A minibinder at the surface of Endonuclease III

The binder covers a patch of helices and loops on Endonuclease III, a DNA repair enzyme, here from candidate-phyla bacteria. The patch is rich in arginines, with a phenylalanine, prolines and threonines offering nonpolar surface among them.

Target sequence: MKPSTDSVVKTLAVLKKAYPQKPDMDLGTPDDTILGTLLSARTTDAQVLKIWPSFRKRFPTWPSLAEANVEDIASAINTVGLYRSKAKAISGLAKKILADFGGNVPRTMEELTTLPGVGRKTASCVLSYAFGVPSIAVDTHVFRIARRLGWSSSRTPEQVERDLLALVSKRLWGEVNRRFVHFGRDVCIGGTPRCWRCPVACWCTFTPKTARPASR

Starting binder, 71 residues: MTVDDLTRKQIEELADELYEELSIYVGHKKGEKFDYSGMNDDTFDFLANVLYDYFQDEGKEEILEEFIKNQ

In silico complex, binder last:
Amino acid sequence: MKPSTDSVVKTLAVLKKAYPQKPDMDLGTPDDTILGTLLSARTTDAQVLKIWPSFRKRFPTWPSLAEANVEDIASAINTVGLYRSKAKAISGLAKKILADFGGNVPRTMEELTTLPGVGRKTASCVLSYAFGVPSIAVDTHVFRIARRLGWSSSRTPEQVERDLLALVSKRLWGEVNRRFVHFGRDVCIGGTPRCWRCPVACWCTFTPKTARPASR
Amino acid sequence: MTVDDLTRKQIEELADELYEELSIYVGHKKGEKFDYSGMNDDTFDFLANVLYDYFQDEGKEEILEEFIKNQ
């Protein structure tokens, strides 16, 4: 059953009230956001945040990253998953931003996805978080929750993105990723969702709804 | 050995072998196959992230080790 426009708006409004905090990788500037989002792939935001202050103290600028040995970058991020490939990507990213974009993170999907280590998901996050461009980044949380809510029945992230762009009004696109990331860590988690605590269960088609585990 | 060490083709094969167990992780109904056909680089990263999340759960390490052994 396709959800009503009204239920979509109400769901996002309830989730905004429950999870008003900005995403962990919305780090304030385009530079910080693209680096943080790149680092968060195949790892946790918490792991990125642990190394973040020391990493940016060592490499505060694009020139400092571009001129650094890749091994020095790698050592600064070595507790993060994929750190060797990420260090290489960050070096290439810094060089390309300086060479081709005048030291400024570009503002379009097409330009962003030319950058080493920057796929469509990372680019969507930068557009939304740093530049306020309406977009929907379909990460594992958005994918899972959109399907559980019944907002999409599609089986690929690209098709889910299309379904969400058609279903959700453009002014609310940025709310999807922002709210679902926190909701997906708290209630609508990867394994068995915590439906007994779900503030939007009344608009959710996921069945059967889960019950609170019995006390031991 | 981790998901980080796998090729794109190996990621797709592992996801196909695990599709029923991954269905809950991605909000599919039980028995729906995760469709990774026609995936681009972003979709590959997404699939790898799903597997990464799956292997963070306890008791899953042997599955990955056996898959790698058979490569």
């Amino acid at each position: 059953m396709k959800p009503s426009t009204d239920s979509v708006v109400k769901t996002l409004a309830v989730l905004k009230k429950a999870y008003p905090q900005k995403p962990d990788m919305d780090l304030g500037t385009p530079d910080d956001t693209i680096l943080g989002t790149l680092l968060s792939a195949r790892t946790t935001d918490a792991q990125v945040l642990k190394i973040w202050p020391s990493f940016r103290k060592r490499f505060p600028t694009w020139p400092s990253l571009a001129e650094a040995n890749v091994e020095d970058i790698a050592s600064a991020i070595n507790t993060v998953g994929l750190y060797r490939s990420k260090a290489k990507a960050i070096s290439g990213l810094a060089k390309k931003i300086l060479a081709d974009f005048g030291g400024n993170v570009p503002r379009t999907m097409e330009e962003l996805t030319t950058l080493p280590g920057v796929g469509r998901k990372t680019a969507s996050c930068v557009l939304s978080y740093a530049f306020g461009v309406p977009s929907i980044a379909v990460d594992t949380h958005v994918f899972r929750i959109a399907r559980r809510l019944g907002w999409s029945s599609s089986r690929t992230p690209e098709q889910v993105e299309r379904d969400l762009l058609a279903l959700v009004s453009k002014r609310l696109w940025g709310e999807v990723n922002r709210r679902f990331v926190h909701f997906g860590r708290d209630v609508c988690i990867g394994g068995t969702p915590r439906c007994w605590r779900c503030p939007v269960a009344c608009w959710c088609t996921f069945t059967p709804k889960t019950a609170r585990p019995a006390s031991r | 050995m981790t998901v980080d060490d796998l090729t794109r083709k190996q990621i797709e094969e592992l996801a196909d072998e695990l599709y029923e167990e991954l269905s809950i992780y991605v909000g599919h109904k039980k028995g729906e196959k995760f469709d990774y056909s026609g995936m681009n680089d972003d979709t590959f990263d997404f699939l790898a992230n799903v597997l990464y999340d799956y292997f963070q759960d306890e008791g899953k390490e042997e599955i990955l080790e056996e898959f790698i052994k058979n490569q």

The binder meets this surface mainly through its first two helices and the loop between them. All structures and effects described here are computed: each outcome rests on how a predicted interface scores, with no assay behind it. Each design is made from the current lead and compared with it, beginning with the starting binder.

Design 1. Histidine goes in place of Asn40, a loop residue that hydrogen-bonds to target Glu158, and phenylalanine in place of Tyr52, which lies on helix 2 against target Arg42 and Thr43. Predicted affinity falls, and the lead stands. No reliable pose emerges, so neither replacement can be singled out.

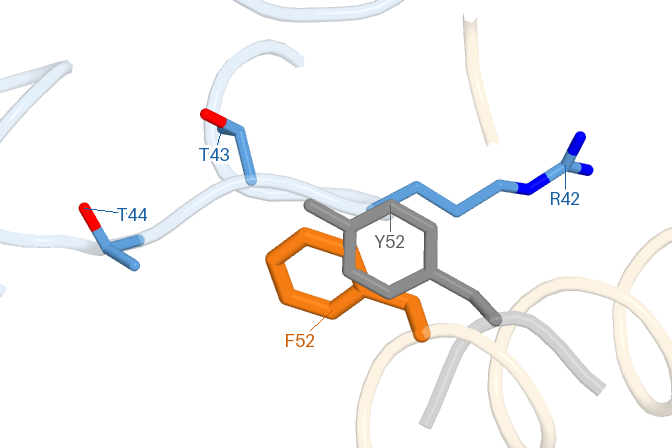
Phenylalanine (orange) in place of binder Tyr52 (gray), with target Arg42, Thr43 and Thr44 (blue). Each close-up shows one of several predicted models, with close polar atoms joined by dashes; the text counts only contacts that most of the models share.

Design 2. Helix 2 takes arginine in place of Thr43, which hydrogen-bonds to target Glu158, and glutamate in place of Phe44, which rests on target Arg42. The pair is inferior by the score and is dropped. Both new charges look complementary, but the placement is too uncertain to show whether they find partners.

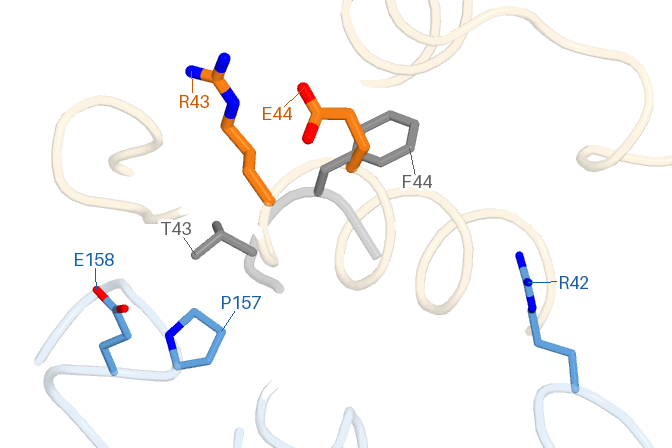
Arginine and glutamate in place of binder Thr43 and Phe44, with target Arg42, Pro157 and Glu158.

Design 3. Helix 1 receives asparagine in place of Arg8, which has no consistent target contact. Predicted affinity rises, making this the current lead. Asn8 hydrogen-bonds to target Arg42, and binder Tyr25 gains a backbone hydrogen bond with target Gly190, although binder Phe34 and Phe44 lose their packing. Removing a positive charge near an arginine plausibly helps.

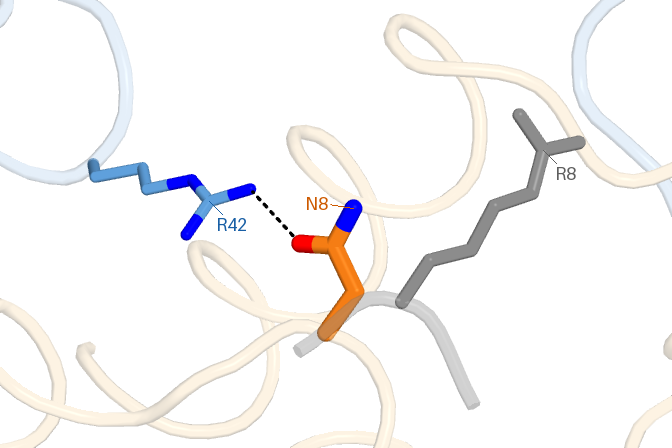
Asparagine in place of binder Arg8, with target Arg42.

Design 4. This design has histidine in place of Ile24, a helix 1 residue that touches target Gly191 and hydrogen-bonds through its backbone to target Arg148. Predicted affinity is about level, so isoleucine stays. His24 keeps both contacts and adds a backbone bond with Gly191, while binder Tyr25 loses its bond to target Gly190, perhaps an even trade.

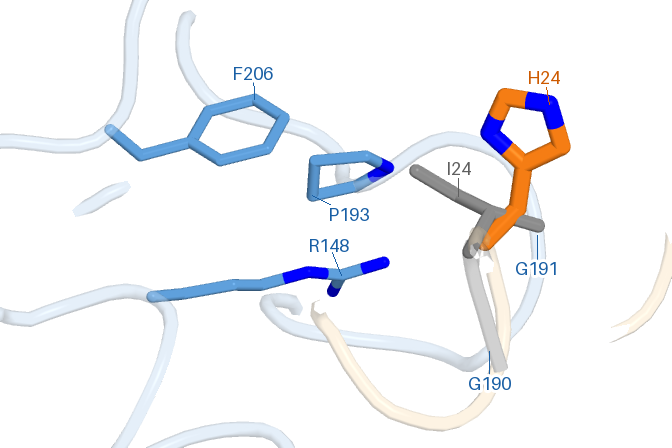
Histidine in place of binder Ile24, with target Arg148, Gly190 and Gly191.

Design 5. Aspartate goes in place of Val26, which sits on helix 1 against target Phe143, and isoleucine in place of Asn49, which reaches from helix 2 to target Arg42 and hydrogen-bonds to its backbone. The result is expected to be a much weaker binder and is set aside. It has no dependable pose, but a charge beside an aromatic ring and a lost hydrogen-bonding amide could each be costly.

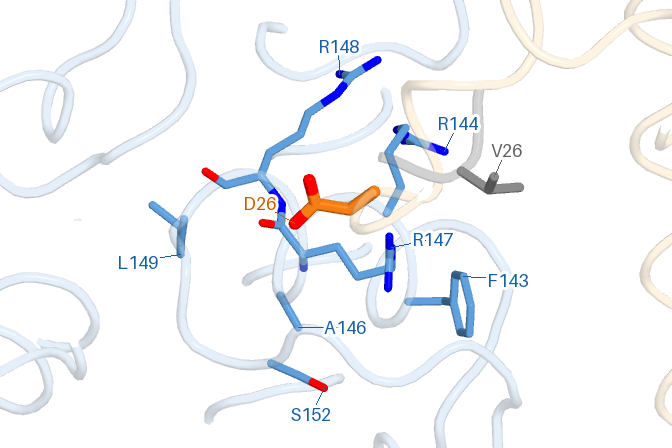
Aspartate in place of binder Val26, overlaid on the lead's pose, with target Phe143, Arg147 and Arg148.

Design 6. Arginine in place of Val26 alters the same contact with target Phe143, alongside aspartate in place of Tyr52, which covers target Arg42, Thr43 and Thr44. Predicted affinity falls sharply, and neither is kept. The binder cannot be placed with confidence; possibly both sites need uncharged packing surface.

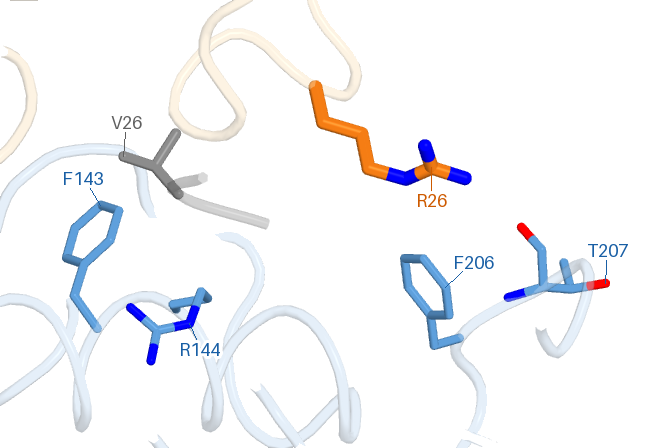
Arginine in place of binder Val26, overlaid on the lead's pose, with target Phe143, Arg144 and Phe206.

Design 7. Tyrosine goes in place of Asn8, which hydrogen-bonds to target Arg42, and tryptophan in place of Phe46, a helix 2 residue nestled among target Asp139, Thr140, Phe143 and Pro157. This design is far inferior by the score, and the lead holds. Tryptophan may be too large for that niche, though the pose is unreliable and tyrosine may also contribute.

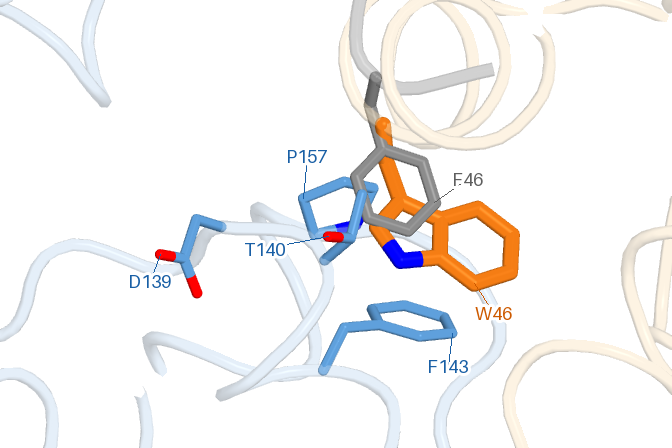
Tryptophan in place of binder Phe46, overlaid on the lead's pose, with target Asp139, Thr140, Phe143 and Pro157.

Design 8. The loop takes glutamine in place of His28, which lies against target Phe143 and Arg147, and helix 2 takes serine in place of Asp45, which forms a salt bridge with target Arg42. A much weaker binder is expected, so both are dropped. No trustworthy pose results; losing the ring, the charge or both may be responsible.

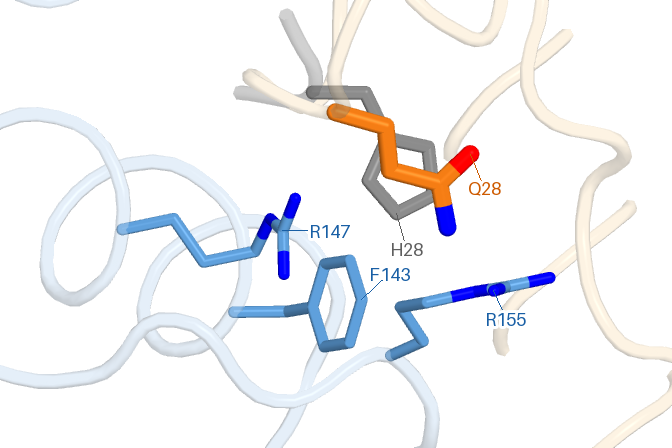
Glutamine in place of binder His28, with target Phe143, Arg147 and Arg155.

Design 9. Phenylalanine goes in place of binder Thr43, which has no stable contact in the current lead, and glutamate in place of Asp45, the partner of target Arg42. The design is superior by the score and becomes the current lead. Phe43 settles against target Thr156 and Pro157, while Glu45 keeps the salt bridge and also lies along Arg42. This added packing probably outweighs the contact lost between binder His28 and target Phe143.

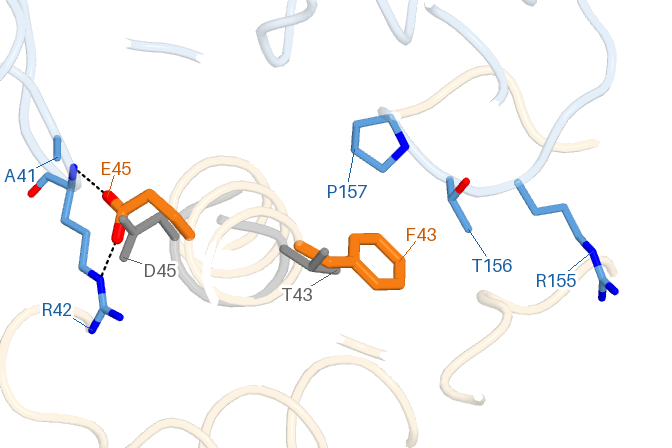
Phenylalanine and glutamate in place of binder Thr43 and Asp45, with target Arg42, Thr156 and Pro157.

Design 10. Tyrosine goes in place of Ile24, which now touches target Gly191, Pro193 and Phe206, and in place of Asp42, a helix 2 residue that contacts target Arg120 and hydrogen-bonds to its backbone. Predicted affinity falls steeply, leaving the lead unchanged. Tyr24 loses Pro193 and Phe206, and Tyr42 leaves Arg120 for target Val138, Pro157, Glu158 and Glu161. The new contacts apparently do not make up for the old ones.

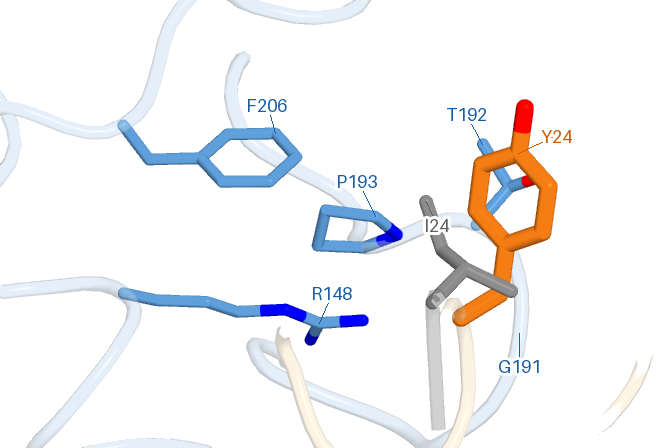
Tyrosine in place of binder Ile24, with target Arg148, Gly191, Pro193 and Phe206.

Design 11. The only replacement is phenylalanine in place of Ile24, beside target Gly191, Pro193 and Phe206. It is expected to be a weaker binder and is not kept. Phe24 retains Gly191 and the backbone bond to target Arg148 but, like tyrosine, loses Pro193 and Phe206. A six-membered ring seems to fit here less well than a compact, branched chain.

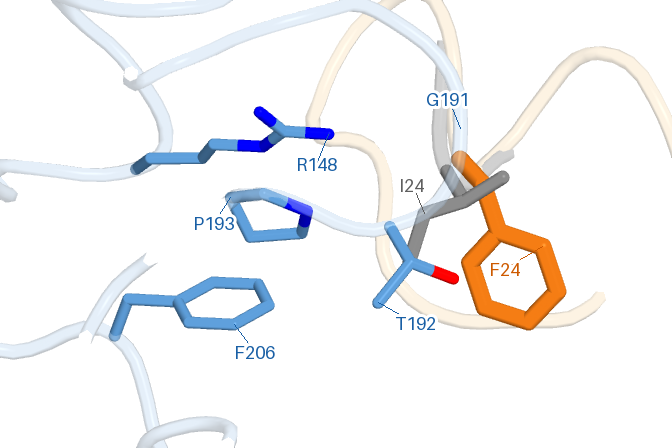
Phenylalanine in place of binder Ile24, with target Arg148, Gly191, Pro193 and Phe206.

Design 12. Aspartate in place of Val26, the neighbor of target Phe143, now appears alone. It is far inferior by the score, and valine stays. The binder shifts: Asp26 forms a salt bridge with target Arg148, binder Tyr25 moves onto Phe143, and binder Ile24 loses target Arg148, Gly191 and Pro193. The charge seems to find a partner at the expense of the surrounding fit.

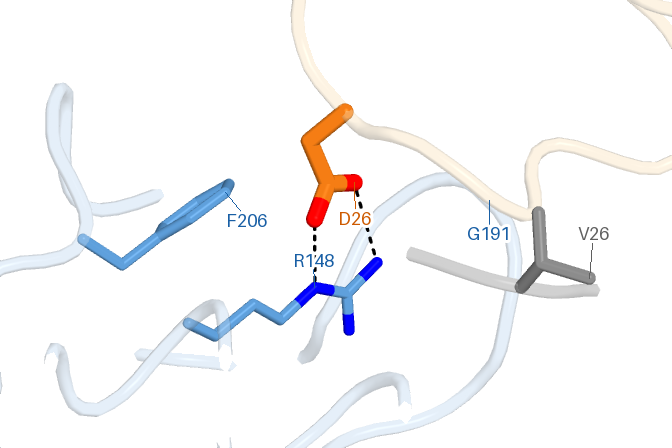
Aspartate in place of binder Val26, with the lead overlaid on the variant's pose, beside target Arg148, Gly191 and Phe206.

Design 13. The loop receives arginine in place of Glu32, which forms a salt bridge with target Arg147 and touches Arg155, together with tyrosine in place of Phe46, in its niche beside target Phe143. Predicted affinity falls a long way, and both are discarded. With the pose uncertain, charge repulsion and a poorly accommodated hydroxyl remain two possible causes.

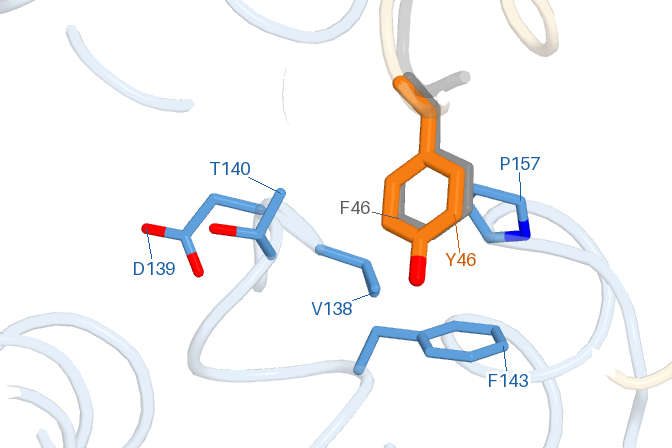
Tyrosine in place of binder Phe46, with target Asp139, Thr140, Phe143 and Pro157.

Design 14. Isoleucine goes in place of Phe43, which spans target Thr156 and Pro157. This is expected to be a much weaker binder, so phenylalanine remains. Ile43 reaches only Pro157, and binder Glu45 loses its salt bridge with target Arg42. Hydrophobicity alone appears insufficient; the broad ring may help seat helix 2.

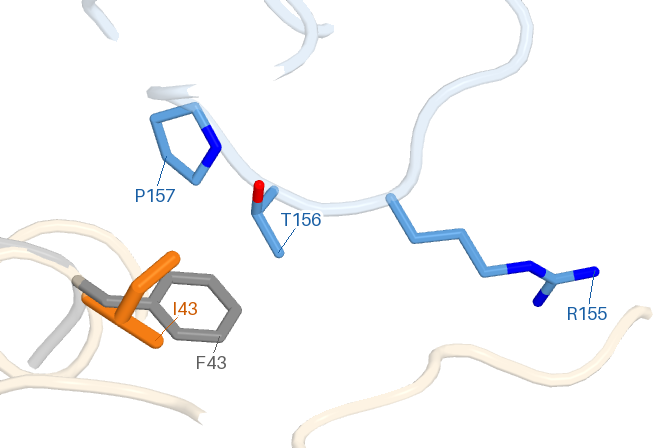
Isoleucine in place of binder Phe43, with target Arg155, Thr156 and Pro157.

Design 15. Valine goes in place of Phe34, a loop residue that grazes target Arg155, and serine in place of Asn49, which hydrogen-bonds to the backbone of target Arg42. By the score the pair is far inferior, and the lead stands. Val34 finds no lasting contact, Ser49 only brushes target Arg42 and Thr140, and binder Ile24 and Asp42 lose packing. Serine is probably too short for the bond, though its effect is not isolated.

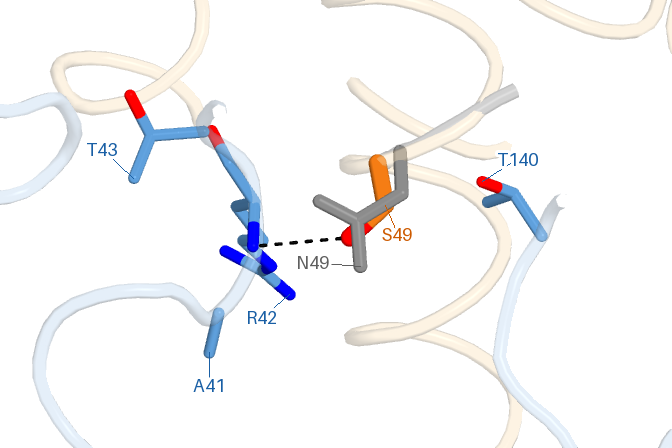
Serine in place of binder Asn49, with target Ala41, Arg42, Thr43 and Thr140.

Design 16. Aspartate goes in place of Asn8, now only lightly touching target Arg42, and phenylalanine in place of His28, which rests on target Arg147. Predicted affinity rises greatly, and this becomes the current lead. Phe28 lies against target Phe143, Arg147 and Arg155, and binder Asp35 gains a backbone hydrogen bond with Arg155. Asp8 merely skims Arg42, but its charge may attract that arginine, so either replacement could contribute.

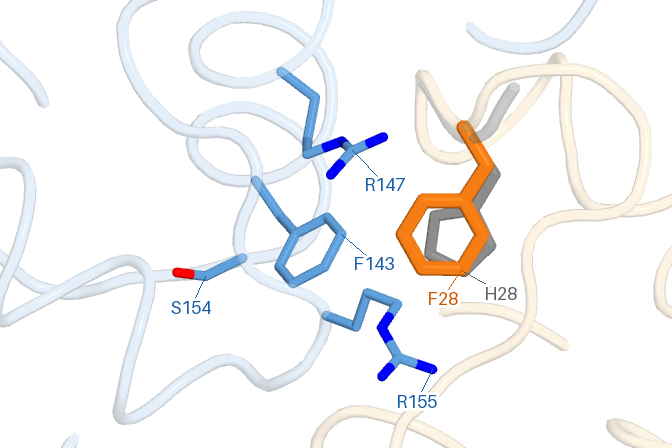
Phenylalanine in place of binder His28, with target Phe143, Arg147 and Arg155.

Design 16 is the best overall, with a confidently predicted interface, and is far superior to the start by the score. It differs from the start at Asp8, Phe28, Phe43 and Glu45.

Final binder: MTVDDLTDKQIEELADELYEELSIYVGFKKGEKFDYSGMNDDFFEFLANVLYDYFQDEGKEEILEEFIKNQ

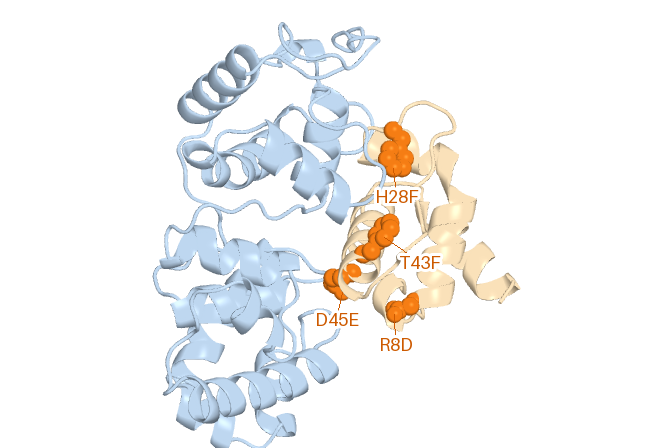
The final complex, with the target pale blue, the binder pale orange and side chains that differ from the start as orange spheres.

The predictions favor a binder that covers target Phe143 and Pro157 with nonpolar side chains: valine at binder position 26 and phenylalanines at 28, 43 and 46. Binder Ile24 extends the packing to target Gly191 and Phe206, although histidine is tolerated there in an earlier lead. Single replacements support Ile24, Val26 and Phe43, whereas the evidence for Phe28 and Phe46 comes from pairs.

Around that core, also on paired evidence, the predictions favor partners for the target's arginines. Binder Glu32 pairs with target Arg147, and binder Asp42 bonds to the backbone of target Arg120. Target Arg42 takes an acid at binder position 45, a hydrogen-bonding amide at 49 and a tyrosine at 52. On the binder, the predictions argue against arginine at 8, phenylalanine or tyrosine at 24, a charge at 26 and isoleucine at 43, and more tentatively against anything larger than phenylalanine at 46.